Q: How does a minibinder grip a helical surface where aromatic and aliphatic side chains lie among charged and polar ones? The site belongs to a phasin family protein from a Gammaproteobacteria bacterium.

The target is: MNTMERQAALGREWFELNTGTLRRLAELQTEGVQKVFETNRTFAEKLPEVKDITSFMELQREYGEAMWNGFTEGMKANGEVLKEAVESAGELLRGAFATEEPKAPETTKKSAKPAAAKAAA

The starting binder is: SKIHEKLIKIREEFEKKMKKIDESSPNAKDEIKKVKKEYMKSLKKLKKENDDDPFIAQIIKMLIEQYEFLFKYFLENN

Here is the predicted structure of the unmutated complex.
Amino acid sequence: MNTMERQAALGREWFELNTGTLRRLAELQTEGVQKVFETNRTFAEKLPEVKDITSFMELQREYGEAMWNGFTEGMKANGEVLKEAVESAGELLRGAFATEEPKAPETTKKSAKPAAAKAAA
Amino acid sequence: SKIHEKLIKIREEFEKKMKKIDESSPNAKDEIKKVKKEYMKSLKKLKKENDDDPFIAQIIKMLIEQYEFLFKYFLENN
Repeated sequence: MNTMERQAALGREWFELNTGTLRRLAELQTEGVQKVFETNRTFAEKLPEVKDITSFMELQREYGEAMWNGFTEGMKANGEVLKEAVESAGELLRGAFATEEPKAPETTKKSAKPAAAKAAA
Repeated sequence: SKIHEKLIKIREEFEKKMKKIDESSPNAKDEIKKVKKEYMKSLKKLKKENDDDPFIAQIIKMLIEQYEFLFKYFLENN
């Protein structure tokens, strides 16, 4: 693969990474809204069964826990998407520089890479 | 988490007070309204203490709004 083809491939991978990350975040927002609606619908269906103080307290407890768990799971999922995006970006950058020097580096301590590192761009 | 533990403690105090209410009493609805007021006050205080975290403040706001609805439904249908 020549340098122009490699640069084009890296550009596509970078664009796809960023576009994919944004798509996943948007999907998580939609899923979060859907989960709130599902929670509210489920509890609305239980309202006719609430006939006394005990069942009322149990419904309130169940609702509070469901909302808390759904919200914190959503925050965690968003954080994981962002973390994966940062890690993938780092891997993409490291791969870009490594693919320009296919030869094995010398095992010595010196860091004397030839001008090939300059051509990594 | 710390906020979740505070929410649980506020709920447990609410439940303790509700369990003392005699449902057959002609005063039951008034007693429920008093416990409701105390519960909402505690939730609003916790929200105010956490207004610097928009996610936590929003969760507590949603609980307050939904619990107001649930109390209204329960009192109107019982």

A: It has to cover greasy patches without stranding polar groups away from water. Every structure and binding change here is a computational prediction, with no measurement to confirm it. Each trial is compared with the reference, the best design so far.

Q: What does Lys19→Arg do in the binder's first helix?

A: Predicted binding is essentially unchanged. Both long, positive side chains lie against target Met57.

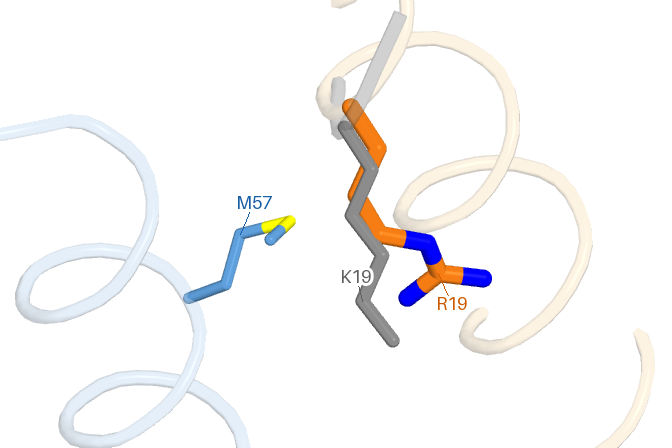
Lys19→Arg is shown by target Met57, with the old side chain gray, the new orange and the target blue. In every panel, a dashed line is a polar contact in that particular model; some don't hold up in repeat predictions, and the text doesn't count them.

Q: And Ile21→Thr, in the following loop?

A: It makes little predicted difference. The smaller, more polar threonine still meets target Ile53.

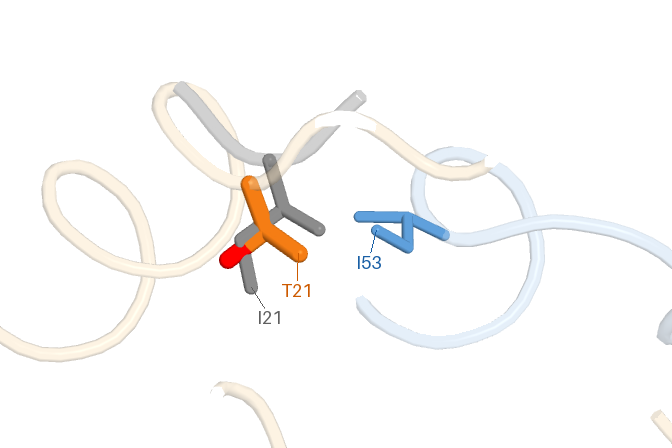
Ile21→Thr appears beside target Ile53.

Q: What about Ile8→Arg, in helix 1?

A: Predicted binding holds level. Isoleucine only grazes target Glu65, and arginine finds no lasting partner.

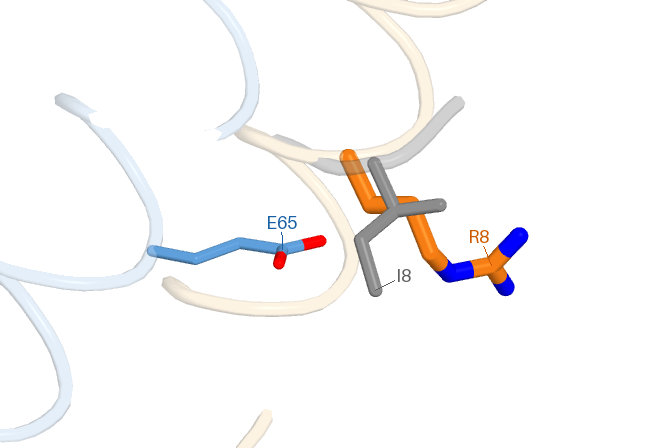
Ile8→Arg is drawn with target Glu65.

Q: Suppose Phe14→Leu + Tyr39→Asn + Met62→Leu + Leu70→Ile, across all three helices?

A: This is a comparable predicted binder. Leu14 keeps target Met57 but loses Gln60, and Leu62 keeps target Met67 but loses Val36. New contacts from binder Tyr73 and Asn78 may compensate.

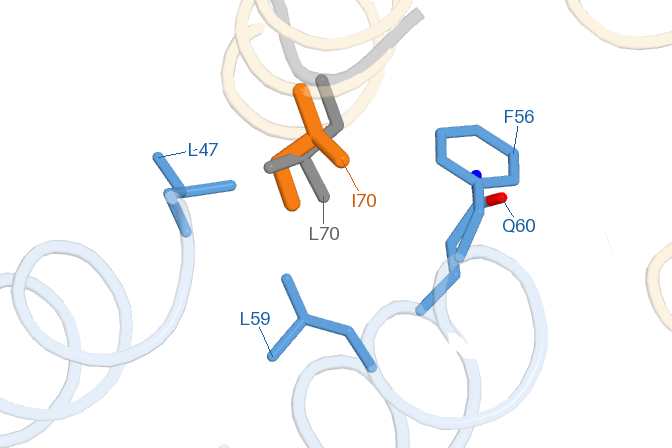
Leu70→Ile appears among target Leu47, Phe56 and Gln60.

Q: How about His4→Phe + Ile8→Phe + Glu15→Met + Ile56→Phe, in helices 1 and 3?

A: The design is predicted to bind much more weakly. Binder Phe56 reaches target Phe71, but position 4 loses its hydrogen bond to target Glu65, and binder Ile3 and Phe14 leave target Trp68 and Met57, respectively. No single replacement can be blamed.

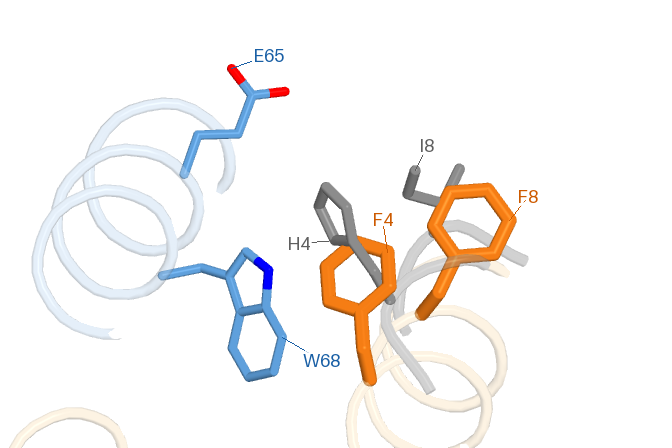
His4→Phe + Ile8→Phe is shown with target Glu65 and Trp68.

Q: And Phe74→Leu, in helix 3?

A: Predicted binding stays about the same. Phenylalanine spans target Val50, Asp52, Ile53 and Phe56, whereas leucine reaches only Phe56. A new hydrogen bond from binder Tyr39 to target Gln60 may offset that.

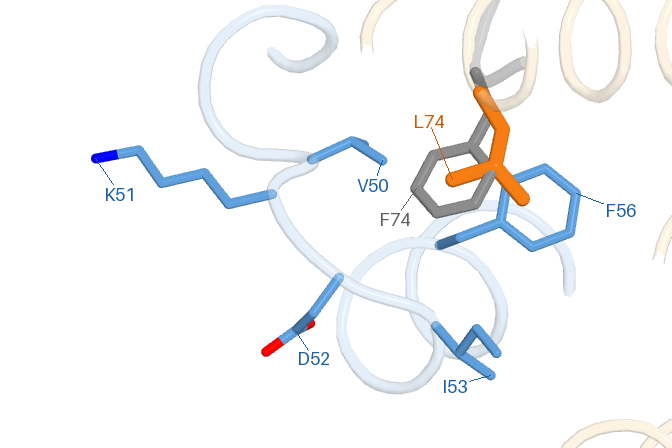
Phe74→Leu appears with target Val50, Asp52, Ile53 and Phe56.

Q: What does Leu70→Ile do alone?

A: It leaves predicted binding much as it is. Either isomer rests against target Leu47 and Phe56.

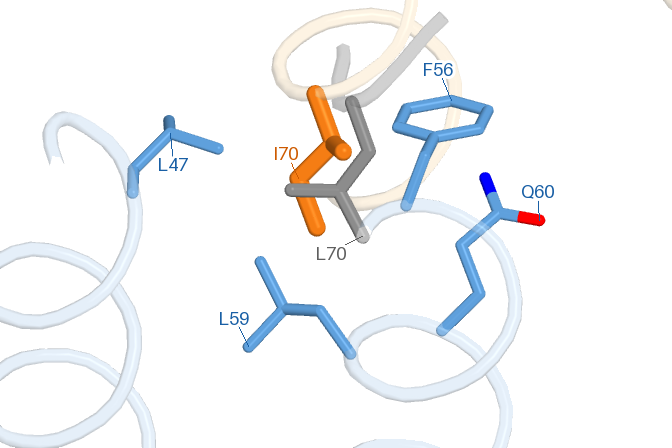
Leu70→Ile is drawn near target Leu47 and Phe56.

Q: And Ile59→Leu, also in helix 3?

A: That is predicted to strengthen binding. Leucine keeps target Trp68 and Phe71 and adds Met67. Branching farther from the backbone probably fits this hydrophobic patch better. This design succeeds the starting binder as the reference.

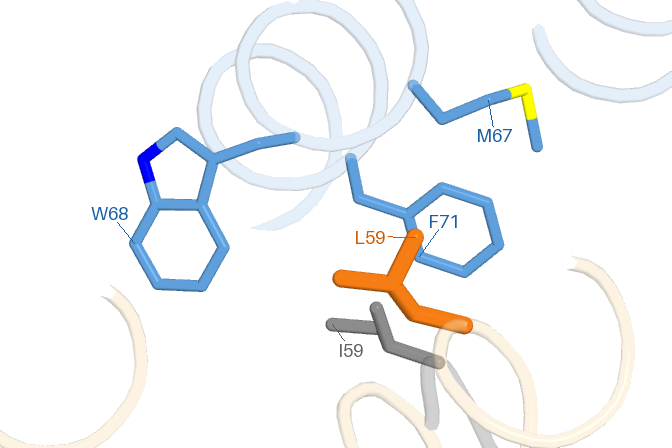
Ile59→Leu is shown among target Met67, Trp68 and Phe71.

Q: What comes of Phe14→Tyr + Leu63→Gly + Tyr73→Met + Phe74→Trp, in helices 1 and 3?

A: It is a far poorer predicted binder. Gly63 has no side chain to cover target Tyr63 and Met67, and Tyr14 largely withdraws from target Phe56 and Met57. These losses may outweigh Trp74's new hydrogen bond to the backbone of target Val50.

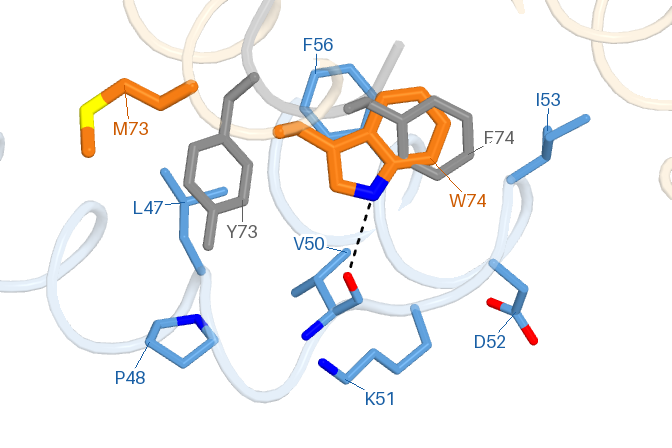
Phe74→Trp + Tyr73→Met appears with target Leu47, Val50 and Phe56.

Q: What about His4→Lys + Arg11→Tyr + Phe55→Pro + Leu70→Gly, in the same helices?

A: This design is predicted to bind more tightly, and all four replacements join Leu59 in the reference. Arg11 forms a salt bridge with target Glu65 but sits near the positive Arg61. Tyrosine gives up both the attraction and the repulsion, lying against target Arg61 and Met57 and hydrogen bonding to the latter's backbone. Lys4 stays on target Trp68 without histidine's hydrogen bonds, Pro55 meets target Phe71 instead of Met75 and Asn78, and Gly70 surrenders most contact while binder Gln66 gains target Asn40 and Phe43. The credit belongs to the set.

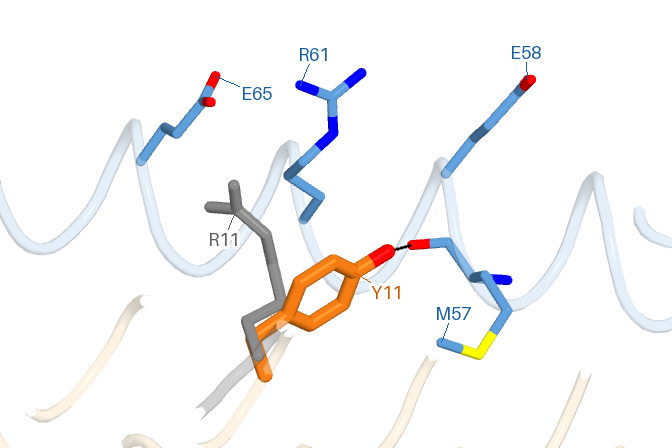
Arg11→Tyr is drawn with target Met57, Arg61 and Glu65.

Q: How does Ile8→Asp fare?

A: Predicted binding hardly moves. Aspartate brings like charge near target Glu65, perhaps balanced by binder Lys4's new salt bridge to that glutamate.

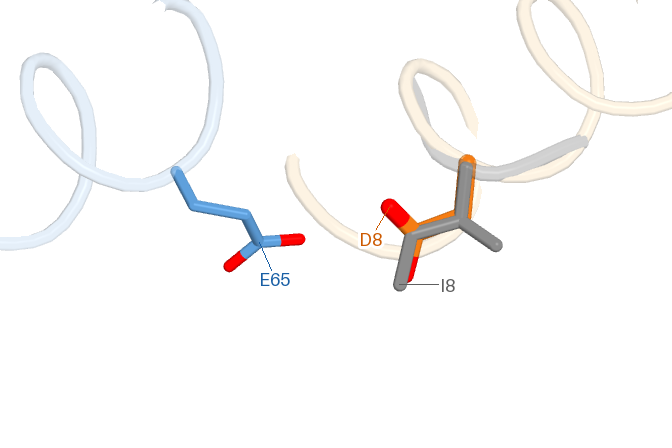
Ile8→Asp appears beside target Glu65.

Q: And Tyr67→His, in helix 3?

A: It is predicted to weaken binding. Tyrosine hydrogen bonds to the target backbone at Gln60 and Gly64 and leans on Tyr63. The shorter histidine engages only target Gln60, and that lost reach may matter in this setting.

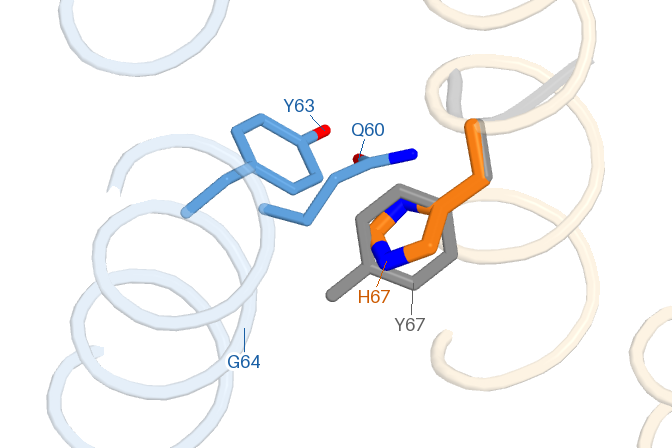
Tyr67→His is shown with target Gln60, Tyr63 and Gly64.

Q: Suppose Ser1→Phe + Tyr39→Trp + Leu59→Met + Phe74→Gln, spread along the chain?

A: The set is predicted to weaken binding greatly. Met59 loses target Met67, and polar Gln74 gives up target Val50, Asp52 and Ile53 while hydrogen bonding to Leu47's backbone. Poorer hydrophobic coverage is a plausible cause, despite Trp39 settling against target Gln60.

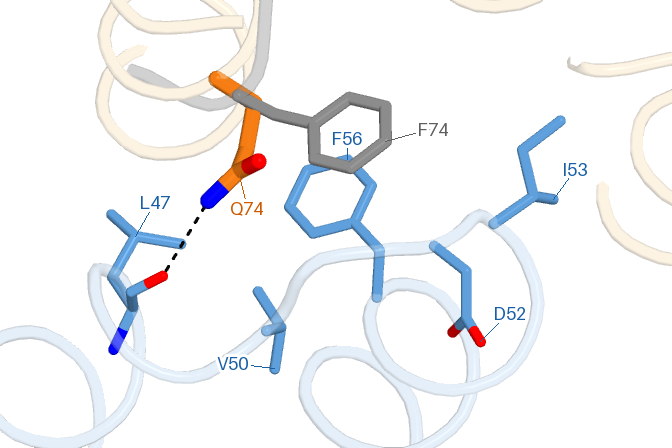
Phe74→Gln appears among target Leu47, Val50, Ile53 and Phe56.

Q: What of Met18→Ala + Tyr67→Phe + Tyr73→Val + Phe74→Met, in helices 1 and 3?

A: The result is a poorer predicted binder. Ala18 scarcely reaches target Ile53 and Met57, Phe67 lacks the hydroxyl for bonding to the target backbone, Val73 loses target Pro48, and Met74 loses target Ile53. Any of these could contribute.

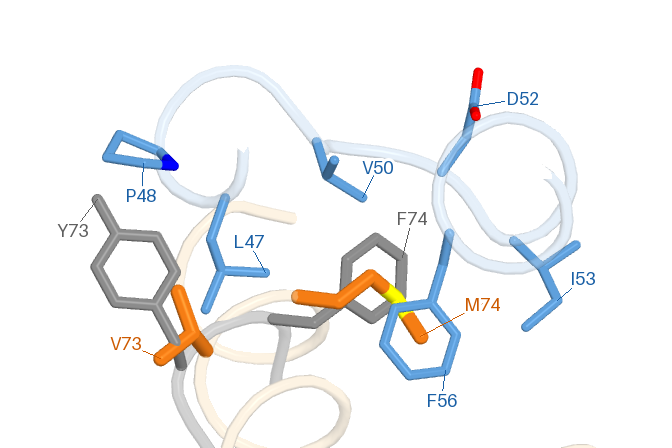
Phe74→Met + Tyr73→Val is drawn with target Leu47, Pro48, Ile53 and Phe56.

Q: What does Lys19→Arg do on this reference?

A: Predicted binding is again about equal, although arginine reaches target Met57, which lysine no longer holds.

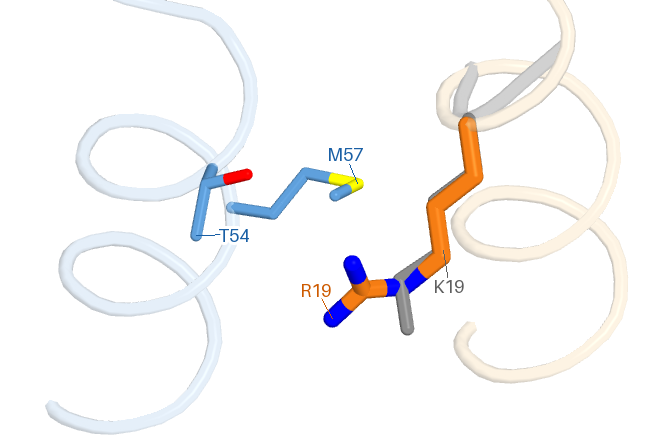
Lys19→Arg appears near target Thr54 and Met57.

Q: And Glu12→Asp + Gln66→Gly + Tyr67→His + Glu68→Ala, in helices 1 and 3?

A: The design is predicted to bind about as well. Gly66 loses most contact with target Asn40, Phe43 and Tyr63, while Asp12 gains a salt bridge to target Arg61 and His67 hydrogen bonds to target Gln60. The other replacements apparently offset histidine's cost, though the contacts don't settle how.

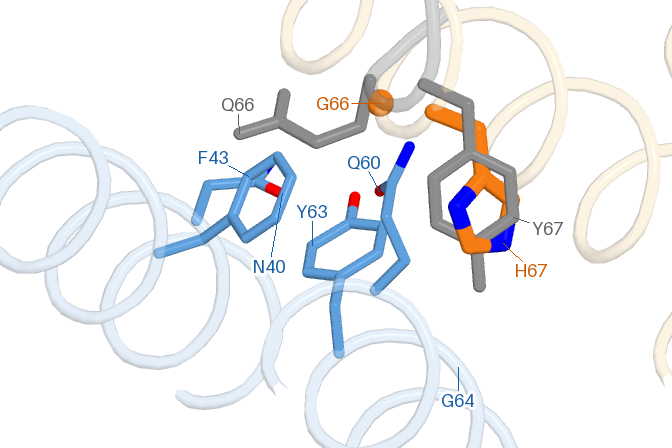
Tyr67→His + Gln66→Gly is shown with target Asn40, Phe43, Gln60 and Tyr63.

Q: How about Glu23→Phe, in the loop after helix 1?

A: This variant is predicted to bind far more weakly. Glutamate touches target Asp52 and Ile53 and hydrogen bonds to Ile53's backbone. Phenylalanine still touches that isoleucine but cannot make the bond, and binder Ile21 pulls away, suggesting that glutamate anchors the loop.

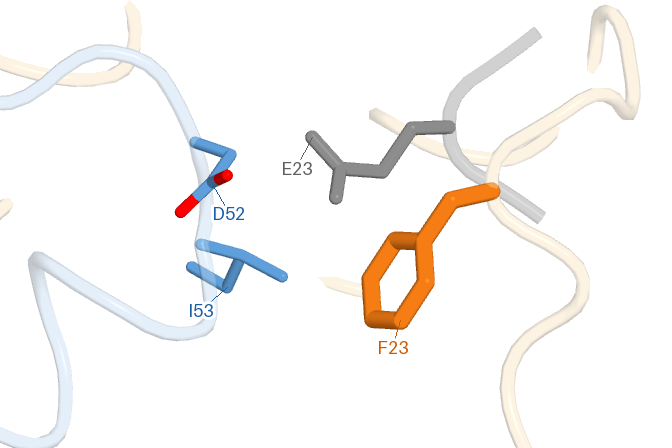
Glu23→Phe appears beside target Asp52 and Ile53.

Q: And Phe14→Met, in helix 1?

A: It is a similar predicted binder. Methionine preserves the greasy contact with target Met57, and binder Tyr11 takes over at target Gln60.

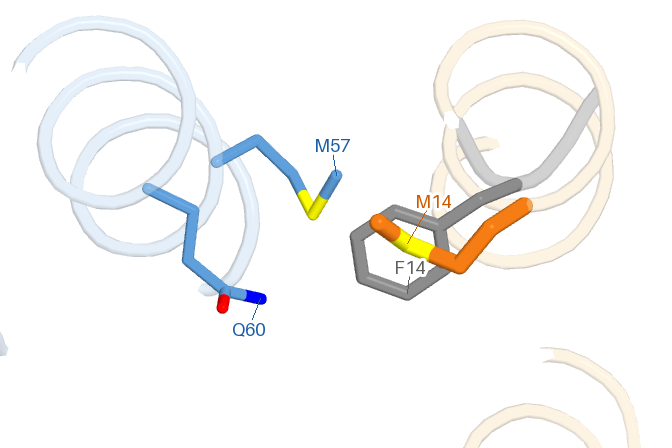
Phe14→Met is drawn with target Met57 and Gln60.

Q: What about Ser1→Tyr, at the binder's amino terminus?

A: It is predicted to weaken binding. Serine only brushes target Trp68, while tyrosine lies against both Trp68 and Thr72. Binder Ile3 loses its place on that tryptophan, however, which may make this a poor trade.

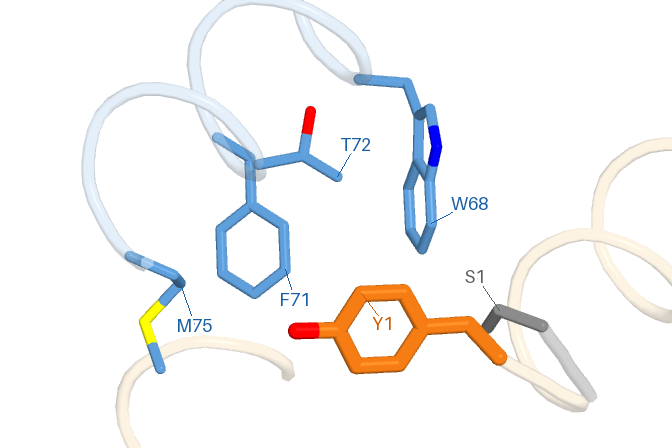
Ser1→Tyr is shown near target Trp68 and Thr72.

Q: Which design comes out best overall?

A: The one carrying His4→Lys + Arg11→Tyr + Phe55→Pro + Ile59→Leu + Leu70→Gly, which is predicted to bind much more tightly than the start.

Its sequence is: SKIKEKLIKIYEEFEKKMKKIDESSPNAKDEIKKVKKEYMKSLKKLKKENDDDPPIAQLIKMLIEQYEFGFKYFLENN

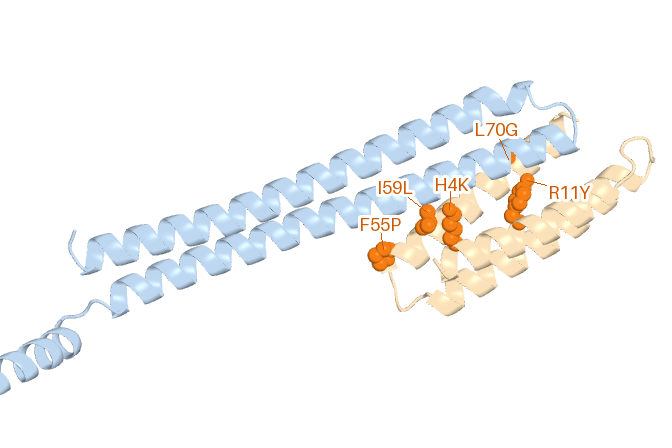
The whole complex shows the target in pale blue, the binder in pale orange and the replaced side chains as orange spheres.

Q: So what does this target want from a binder?

A: The predictions favor hydrophobic coverage at both ends of the site. At one end, binder Leu59 fits target Met67, Trp68 and Phe71, supported by binder Ile3, Leu7 and Leu63. At the other, binder Met18 and Phe74 cover the region around target Ile53. Leucine can serve at binder position 74, as can methionine at 14.

They also favor side chains that hydrogen bond to the target backbone: binder Glu23, Tyr67 and perhaps Tyr11, whose benefit appears only within a set. Binder positions 8, 19 and 21 tolerate the single replacements tried. The predictions argue against phenylalanine at 23, tyrosine at 1, histidine alone at 67, and combinations that strip hydrophobic contact from positions 18, 59, 63 and 74.